# Designing a nanobody against a mycobacterial HicA family toxin

Target, a type II toxin-antitoxin system HicA family toxin from Mycobacteriales: MGDGEFPSLKATKLLQILKKRLGYTVVKGSRKGGGSHCDLVADGRKKIRWAFHNKVSVPPRSVKSVLVDQAGLTVEEAKEVLGIV

Binder at the start, a nanobody numbered sequentially from its first residue: QVQLQESGGGLVQPGGSLRLSCAASGSIPGFFRMGWYRQAPGKQREPVAISFTAGPPKYAEPVKGRFTISRDNAQNKVYLQMNSLKPEDTAVYYCWLRAVGLTPESWGQGTQVTVSS

A model of the two together, with the target as the first chain:
């Protein structure tokens, strides 16, 4: 609700940001069953549970949650990573 | 595992200019802040200019209007244009780099800037 400063992003764009800007990689073999969940890891950062299909637009609240709650960034750092100030 | 190498220091008269360069090499993080700190003899190392990955750079008050930081992300370099130099700007200038959201910082070896008649 109070996340109006965060954008929605296509899942592929958010994943690209996580990989290119924060150094995350997909853990090989972490996708199981028919689900789309996998783990993302980066040296020195918290593990992310990635739950988005490529075609999904990730809503603002979830973009914030991935960057702040899961990756462990502050709100200010998350905005810097997204290119919004 | 990031290596930083400064260049461009030297001796200059008051009112003169110098341009410092810093090149980053090694295992460079994908998203990082770069900048310059300085340390005068007998004093603590202090920030001079910080280039953030988004938004305007931040400058220490004594250098505002005289120093300009710029960045070449394609080459992983940062520059410090120092104009209207004063004797109190005399210090070793250190390049600094830190990945966003991580605690380890990287430091260069430093380059001496001396402003003297």
């Amino acid at each position: 609700m109070g996340d109006g400063e965060f954008p929605s992003l296509k899942a592929t764009k958010l994943l690209q940001i996580l990989k290119k800007r924060l150094g995350y990689t997909v853990v090989k073999g972490s996708r199981k069953g028919g689900g789309s969940h996998c783990d993302l890891v980066a040296d020195g950062r918290k593990k992310i549970r990635w739950a988005f299909h490529n075609k999904v637009s990730v809503p603002p609240r979830s973009v914030k949650s991935v960057l702040v709650d899961q990756a462990g960034l502050t709100v200010e750092e998350a905005k810097e990573v997204l290119g919004i100030v | 595992q990031v290596q930083l190498q400064e260049s461009g220091g030297g001796l200059v008269q008051p009112g003169g200019s110098l341009r410092l360069s810093c090149a980053a090499s090694g295992s460079i993080p994908g998203f990082f802040r770069m900048g310059w700190y300085r340390q005068a003899p007998g004093k603590q190392r202090e920030p001079v200019a910080i280039s953030f990955t988004a938004g305007p750079p931040k400058y220490a008050e004594p250098v505002k209007g005289r120093f300009t930081i710029s960045r070449d992300n394609a080459q992983n370099k940062v520059y410090l244009q120092m104009n209207s130099l004063k004797p109190e700007d005399t210090a070793v200038y250190y390049c600094w780099l830190r990945a966003v959201g991580l605690t380890p910082e990287s430091w260069g070896q430093g380059t001496q800037v001396t402003v003297s008649s």

Every structure and every binding effect described here is computed: sensible guesses from a structure prediction model, with nothing measured.

## G30->D + G101->S

Does G30->D + G101->S make the predicted binder–target association less stable? G30, in the binder's first loop, lies lightly against target K20 and R21. G101, in the third loop, lightly touches target R45, L73 and E77.

Yes, the association is predicted to become less stable, so the template keeps both glycines. The model settles on no reliable position for either new side chain. An acid near K20 and R21 looks sensible on charge alone, but that is evidently not enough here. The pair doesn't show which substitution does the harm.

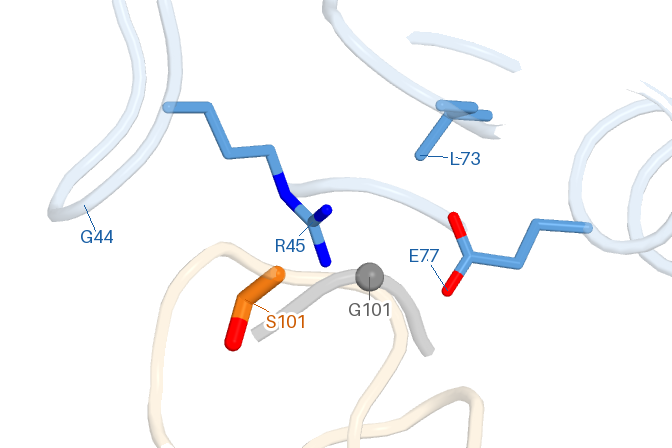
G101->S in close-up, with the old side chain gray, the new one orange and target residues G44, R45, L73 and E77 blue. Throughout, dashed lines are the polar contacts of just the one model drawn; a bond that most other predictions lack is treated as absent in the text.

## G30->P + G101->T

Following G30->P + G101->T, how does the mutant compare with the template in its predicted binding? The same two glycines change, with the same light contacts at stake.

It is expected to bind worse than the template, which stays as it is. Again neither new residue is placed with confidence. Perhaps these spots have little room for anything larger than glycine, though a double mutant can't say which one matters.

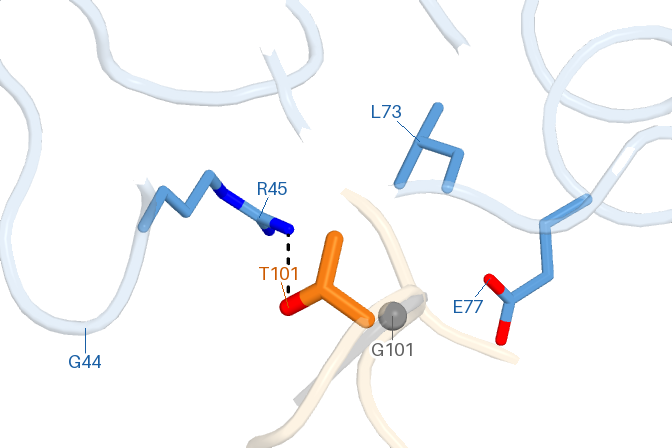
G101->T in close-up, with target residues G44, R45, L73 and E77.

## T53->N + L102->I

Does the T53->N + L102->I pair tend to improve or spoil predicted binding to the target? T53, in the second loop, hydrogen-bonds to target E80 through its backbone, makes a further hydrogen bond to E80, and rests against it. L102, in the third loop, sits against target G44 and R45.

It tends to improve it, according to the model, and both substitutions enter the template. Yet N53 repeats all of T53's contacts with E80, and I102 still covers G44 and R45. The contacts therefore don't explain the gain, and the credit is shared.

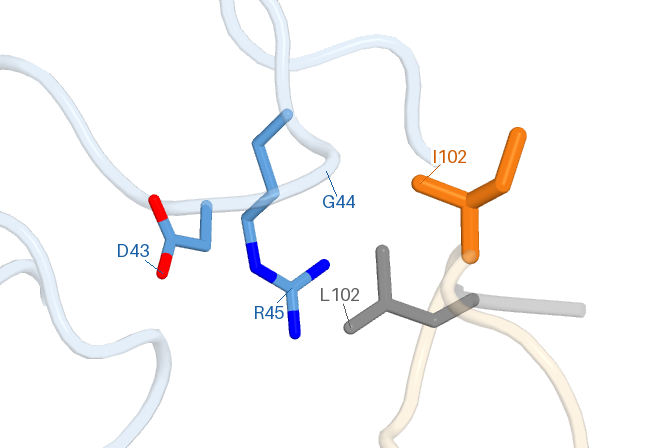
L102->I in close-up, with target residues D43, G44 and R45.

## A54->F + I102->S

True or false: A54->F + I102->S strengthens predicted binding to the target. A54, in the second loop, rests on target E80 and G83; I102 covers G44 and R45.

False; predicted binding is essentially unchanged, and the template keeps A54 and I102. F54 now lies against target R21 and G83, while S102 has only a light touch on R45. A gain from the larger side chain may be offsetting a loss from the small polar one, but that is only an inference.

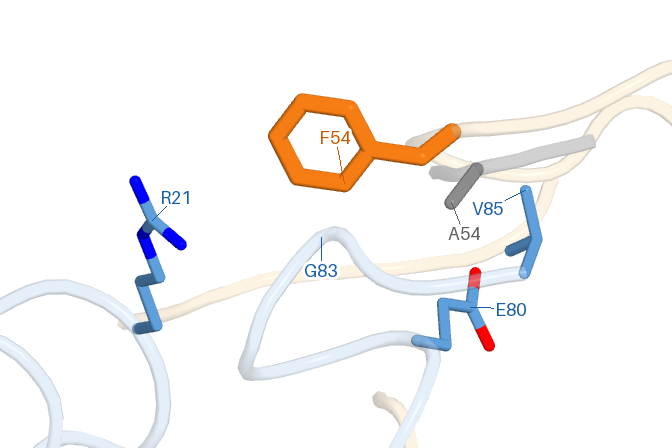
A54->F in close-up, with target residues R21, E80, G83 and V85.

## V100->P + G101->F

Is there any predicted binding penalty from V100->P + G101->F? V100, in the third loop, makes a backbone hydrogen bond to target R45 and its side chain leans on E77. Its neighbour G101 lightly touches R45, L73 and E77.

Yes, a large one, and the template is unchanged. The model can't place either residue reliably. Proline stiffens the chain and phenylalanine adds bulk where there was none; either could plausibly disturb the loop, and this mutant doesn't separate them.

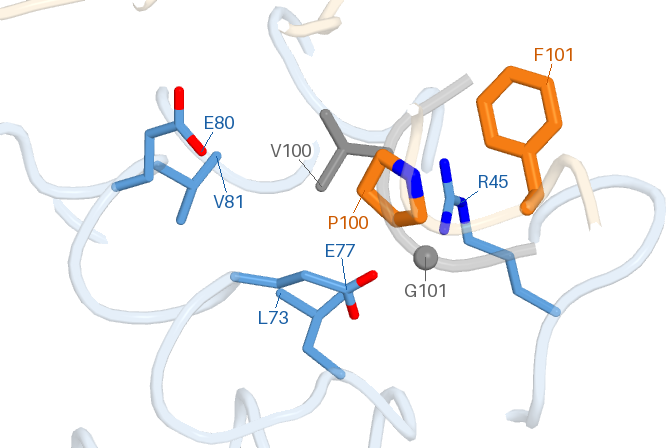
V100->P and G101->F in close-up, with target residues R45, L73, E77, E80 and V81.

## A54->L

Is A54->L predicted to favour binding or disfavour it? In the template, A54 sits against target E80 and G83.

It favours it in the model, and L54 joins the template. The new side chain makes light contact with target R21, E80, V81 and G83, a wider spread than alanine has. Meanwhile, N53 loses its hydrogen bonds to E80 and its packing there. Leucine's greater greasy surface may outweigh that loss, though the contacts alone don't prove it.

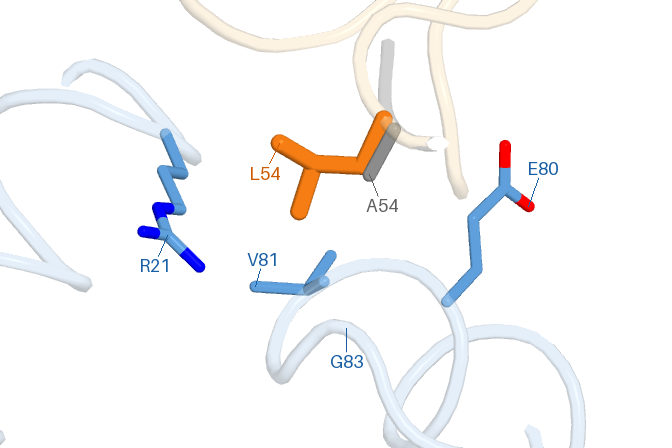
A54->L in close-up, the old binder laid onto the new pose, with target residues R21, E80, V81 and G83.

## G30->R + F31->E

Does G30->R + F31->E make the predicted association less stable? G30 now brushes target K20, R21, L22 and G23. F31, beside it in the first loop, shares a backbone-to-backbone hydrogen bond with target R21, and its ring covers R21 and V81.

Yes, much less stable by prediction, and the template keeps G30 and F31. Neither new side chain finds a dependable position. The pair swaps a greasy ring for an acid and also puts a positive charge near K20 and R21; both look unfavourable, but their shares are unknown.

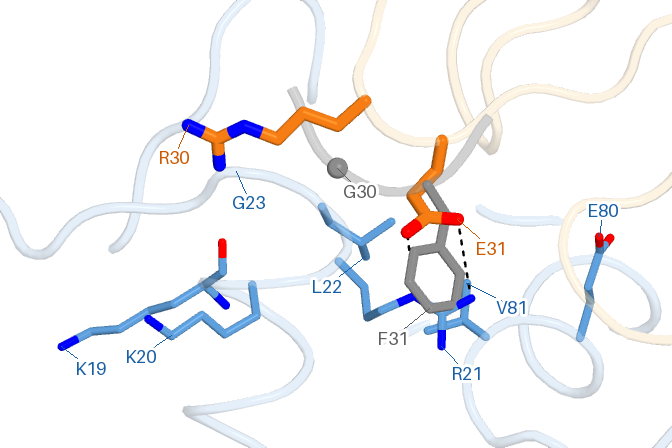
G30->R and F31->E in close-up, with target residues K19, K20, R21, L22, G23, E80 and V81.

## G30->S

Following G30->S, how does the mutant compare with the template in predicted binding? This time G30 changes alone, giving up its light contacts with target K20, R21, L22 and G23.

It is predicted to bind worse, and G30 stays. The serine side chain does hydrogen-bond to the backbone of K20 and R21. However, neighbouring F31 loses its backbone hydrogen bond with R21, while gaining contact with E80. The likely lesson is that a new bond doesn't pay if it displaces a good neighbour.

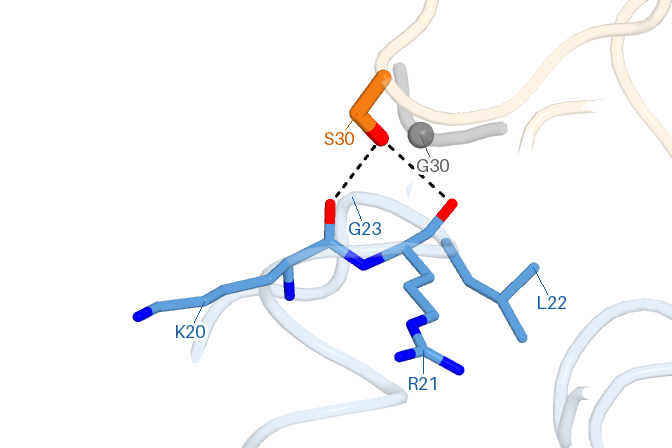
G30->S in close-up, with target residues K20, R21, L22 and G23.

## G30->K + V100->Y

Does the G30->K + V100->Y pair tend to improve or spoil predicted binding? G30 has its light contacts with K20, R21, L22 and G23; V100 has its backbone bond to R45 and its packing on E77.

It seems to do neither, so the template stands. K30 lies along target K20, R21 and G23. Y100 keeps the backbone bond, adds a hydrogen bond to E80, and covers L73, E77, E80 and V81. So many new contacts with no predicted gain suggest a hidden cost, possibly lysine's positive charge beside K20 and R21.

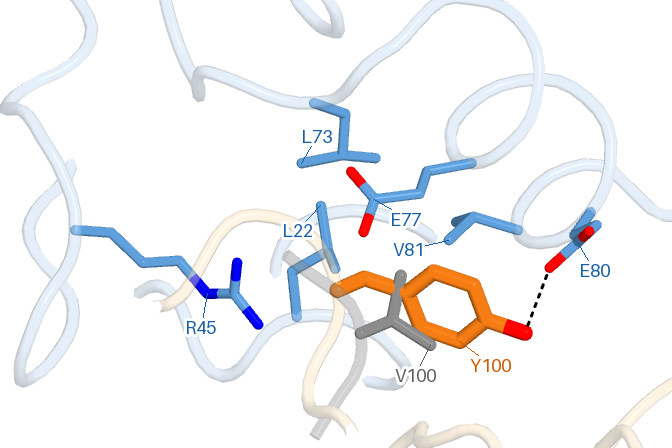
V100->Y in close-up, with target residues L22, R45, L73, E77, E80 and V81.

## F31->W + I102->E

True or false: F31->W + I102->E strengthens predicted binding. F31 bonds to R21 through its backbone and covers R21 and V81; I102 sits on G44 and R45.

False; predicted binding gets much weaker, and the template is kept. Neither W31 nor E102 is confidently placed. Replacing greasy isoleucine with a charged side chain may be costly, but the tryptophan changes too, so blame can't be assigned.

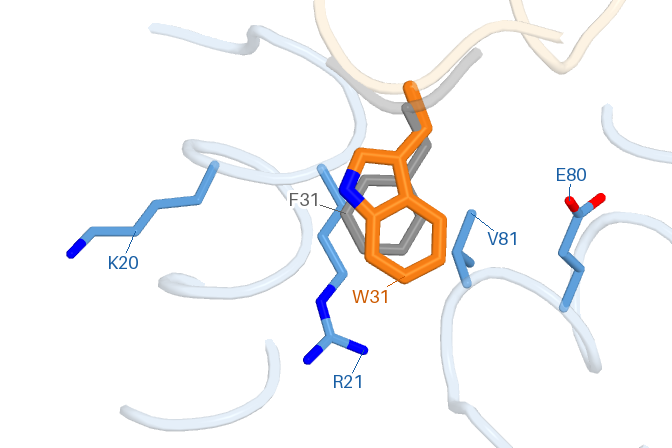
F31->W in close-up, with target residues K20, R21, E80 and V81.

## F31->W + V100->A

Any predicted penalty from F31->W + V100->A? Tryptophan returns at position 31, now beside a trimmed V100, the residue that bonds to R45 and leans on E77.

Yes, a penalty, and the template keeps F31 and V100. Surprisingly, W31 preserves the backbone bond with R21 and covers R21, E80 and V81, while A100 still bonds to R45 and touches L73 and E77. N53 even regains a backbone bond to E80. The contacts don't explain the loss.

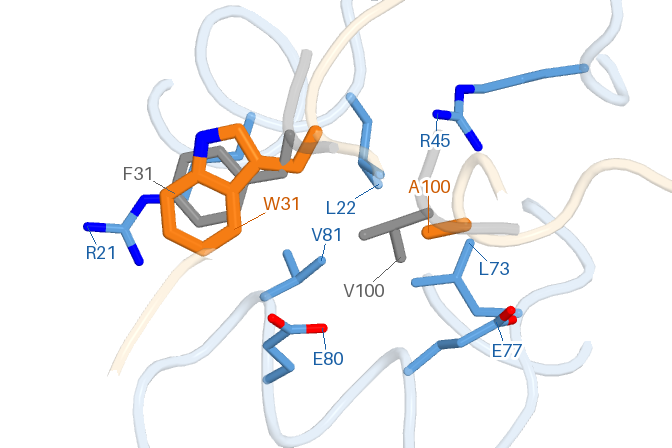
F31->W and V100->A in close-up, with target residues R21, L22, R45, L73, E77, E80 and V81.

## F32->Y

Is F32->Y predicted to favour or disfavour binding? F32 is in the first loop but has no lasting contact with the target.

Neither, it seems, and F32 stays. Y32 doesn't reach the target either, which fits a change that adds only a hydroxyl group away from the interface.

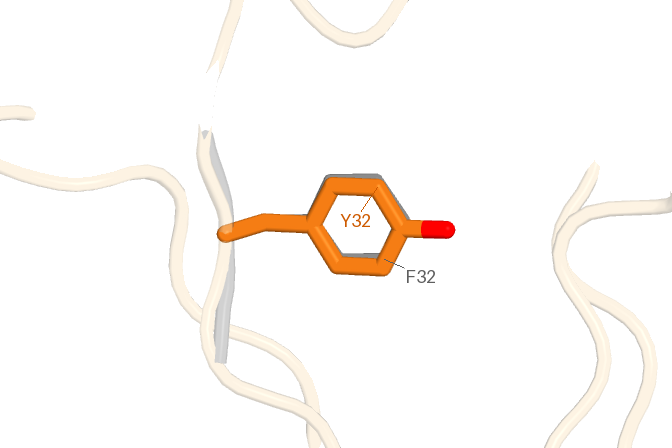
F32->Y in close-up, with no target residue near enough to be drawn.

## V100->P

Does V100->P, now on its own, make the predicted association less stable? V100's backbone bond to R45 and its packing on E77 are in play.

Yes, by a large margin, and V100 remains. P100 nonetheless keeps the bond to R45 and touches L73, E77 and V81, and F31 gains contact with E80. The contacts don't account for the loss; proline's stiffness in the loop is a possible cause.

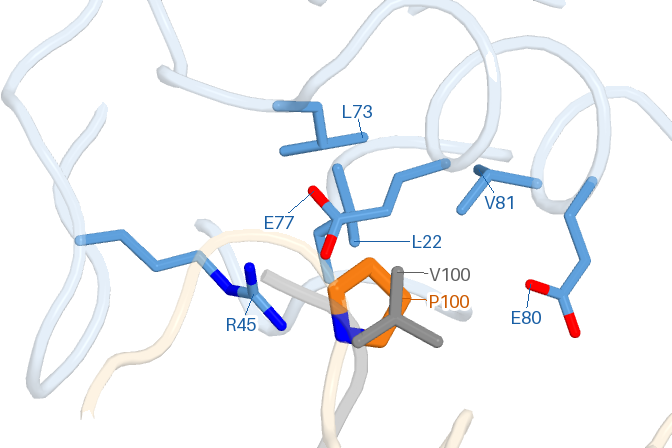
V100->P in close-up, with target residues L22, R45, L73, E77, E80 and V81.

## F31->Q

Following F31->Q, how does the mutant compare with the template in predicted binding? The ring over target R21 and V81 gives way to a polar, uncharged side chain.

It is predicted to bind far worse, so F31 stays. Q31 gets no reliable position. Glutamine probably can't replace the greasy, aromatic surface that phenylalanine offers.

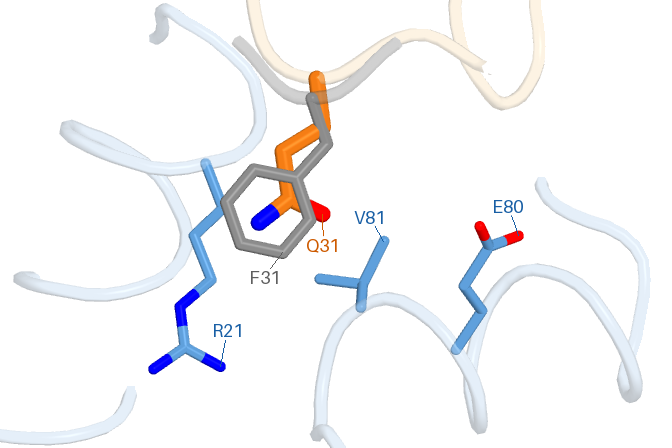
F31->Q in close-up, with target residues R21, E80 and V81.

## F31->E

Does F31->E alone tend to improve or spoil predicted binding? The same ring, with the same contacts to R21 and V81, is replaced by an acid.

It tends to spoil it, severely, and the template holds. E31 isn't confidently placed. Since uncharged glutamine also does very badly, losing the ring is a likelier common cause than charge alone.

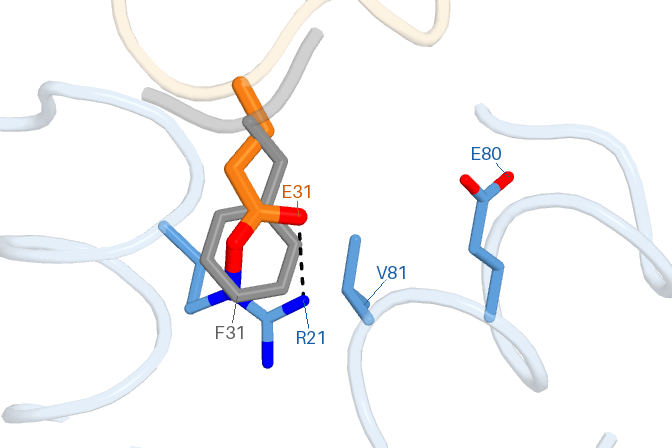
F31->E in close-up, with target residues R21, E80 and V81.

## G101->L

True or false: G101->L strengthens predicted binding. In the current template, G101 makes a backbone hydrogen bond to target E77.

False; predicted binding gets far weaker, and G101 stays. The model finds no trustworthy position for L101. The bulk of leucine probably doesn't suit this spot.

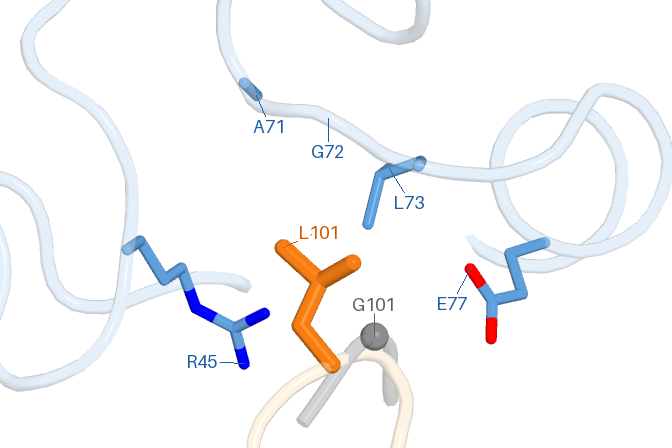
G101->L in close-up, with target residues R45, A71, G72, L73 and E77.

## V100->I

Any predicted penalty from V100->I? V100 bonds to R45 through its backbone and leans on E77.

None, and no bonus either; V100 is kept. I100 holds the same bond and covers E80 as well as E77. Isoleucine is only slightly larger and just as greasy, which fits the even result.

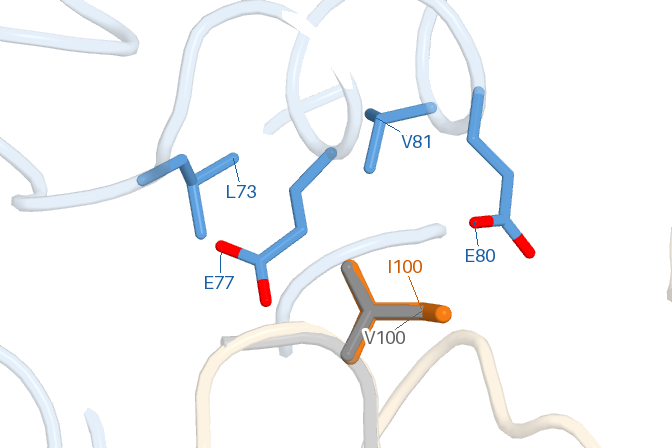
V100->I in close-up, with target residues L73, E77, E80 and V81.

## G55->N + P104->E

Is G55->N + P104->E predicted to favour binding or disfavour it? Neither G55, in the second loop, nor P104, in the third, has a steady contact with the target.

It favours it, and both substitutions join the template. N55 lightly touches target E80 and I84; E104 still touches nothing. F52 and V100 gain contact with E80, and L54 settles on G83, while G101 loses its backbone bond to E77. The added contacts may help, but the two substitutions share the credit.

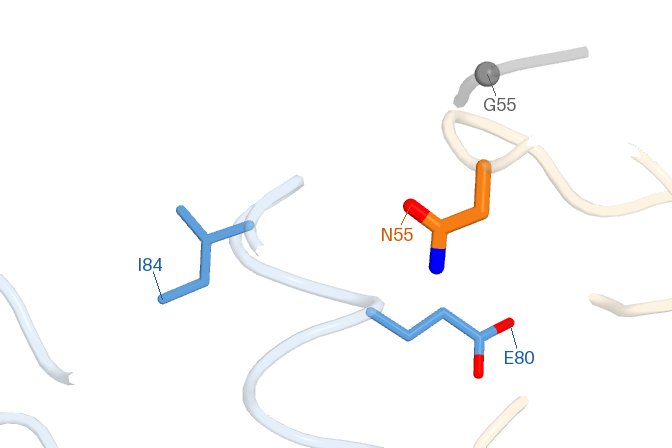
G55->N in close-up, with target residues E80 and I84.

## The overall best

The last mutant is the overall best, predicted to bind far better than the starting design. It carries T53->N, A54->L, G55->N, L102->I and P104->E.

Final binder: QVQLQESGGGLVQPGGSLRLSCAASGSIPGFFRMGWYRQAPGKQREPVAISFNLNPPKYAEPVKGRFTISRDNAQNKVYLQMNSLKPEDTAVYYCWLRAVGITEESWGQGTQVTVSS

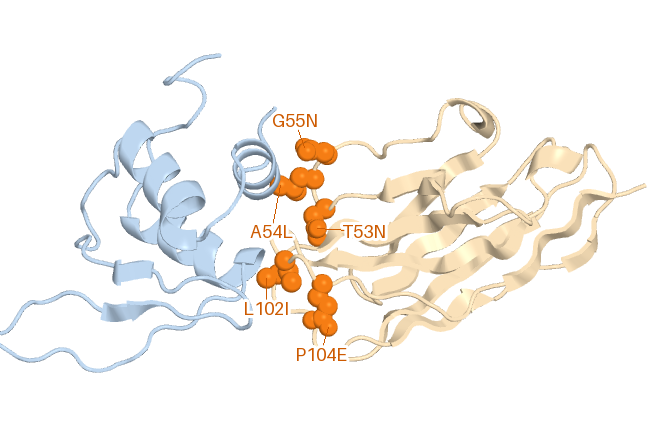
The whole final complex, with the target pale blue, the binder pale orange and the side chains that differ from the start as orange spheres.

## What this target wants from a binder

The predictions favor phenylalanine at binder position 31, over target R21 and V81. Glutamine and glutamate each fail badly there; tryptophan is tried only alongside other changes, and never helps.

Position 100 suits a mid-sized greasy side chain: valine and isoleucine are level, and tyrosine breaks even alongside K30. Proline is best avoided. At 102, over target G44 and R45, isoleucine is in the best design, while a charged residue there is a doubtful choice, tested only in a pair.

At 54, leucine beats alanine near target G83. Glycine is favored at 30 and 101: serine at 30 and leucine at 101 each do worse alone. G101's bond to E77 seems dispensable, since the best design lacks it.

Binder R33 forms a salt bridge with target E80 and is never varied, so keeping it is prudent rather than proven. Asparagines at 53 and 55 and glutamate at 104 arrive in winning pairs, so their separate worth is unknown.

Above all, more contacts don't guarantee stronger predicted binding.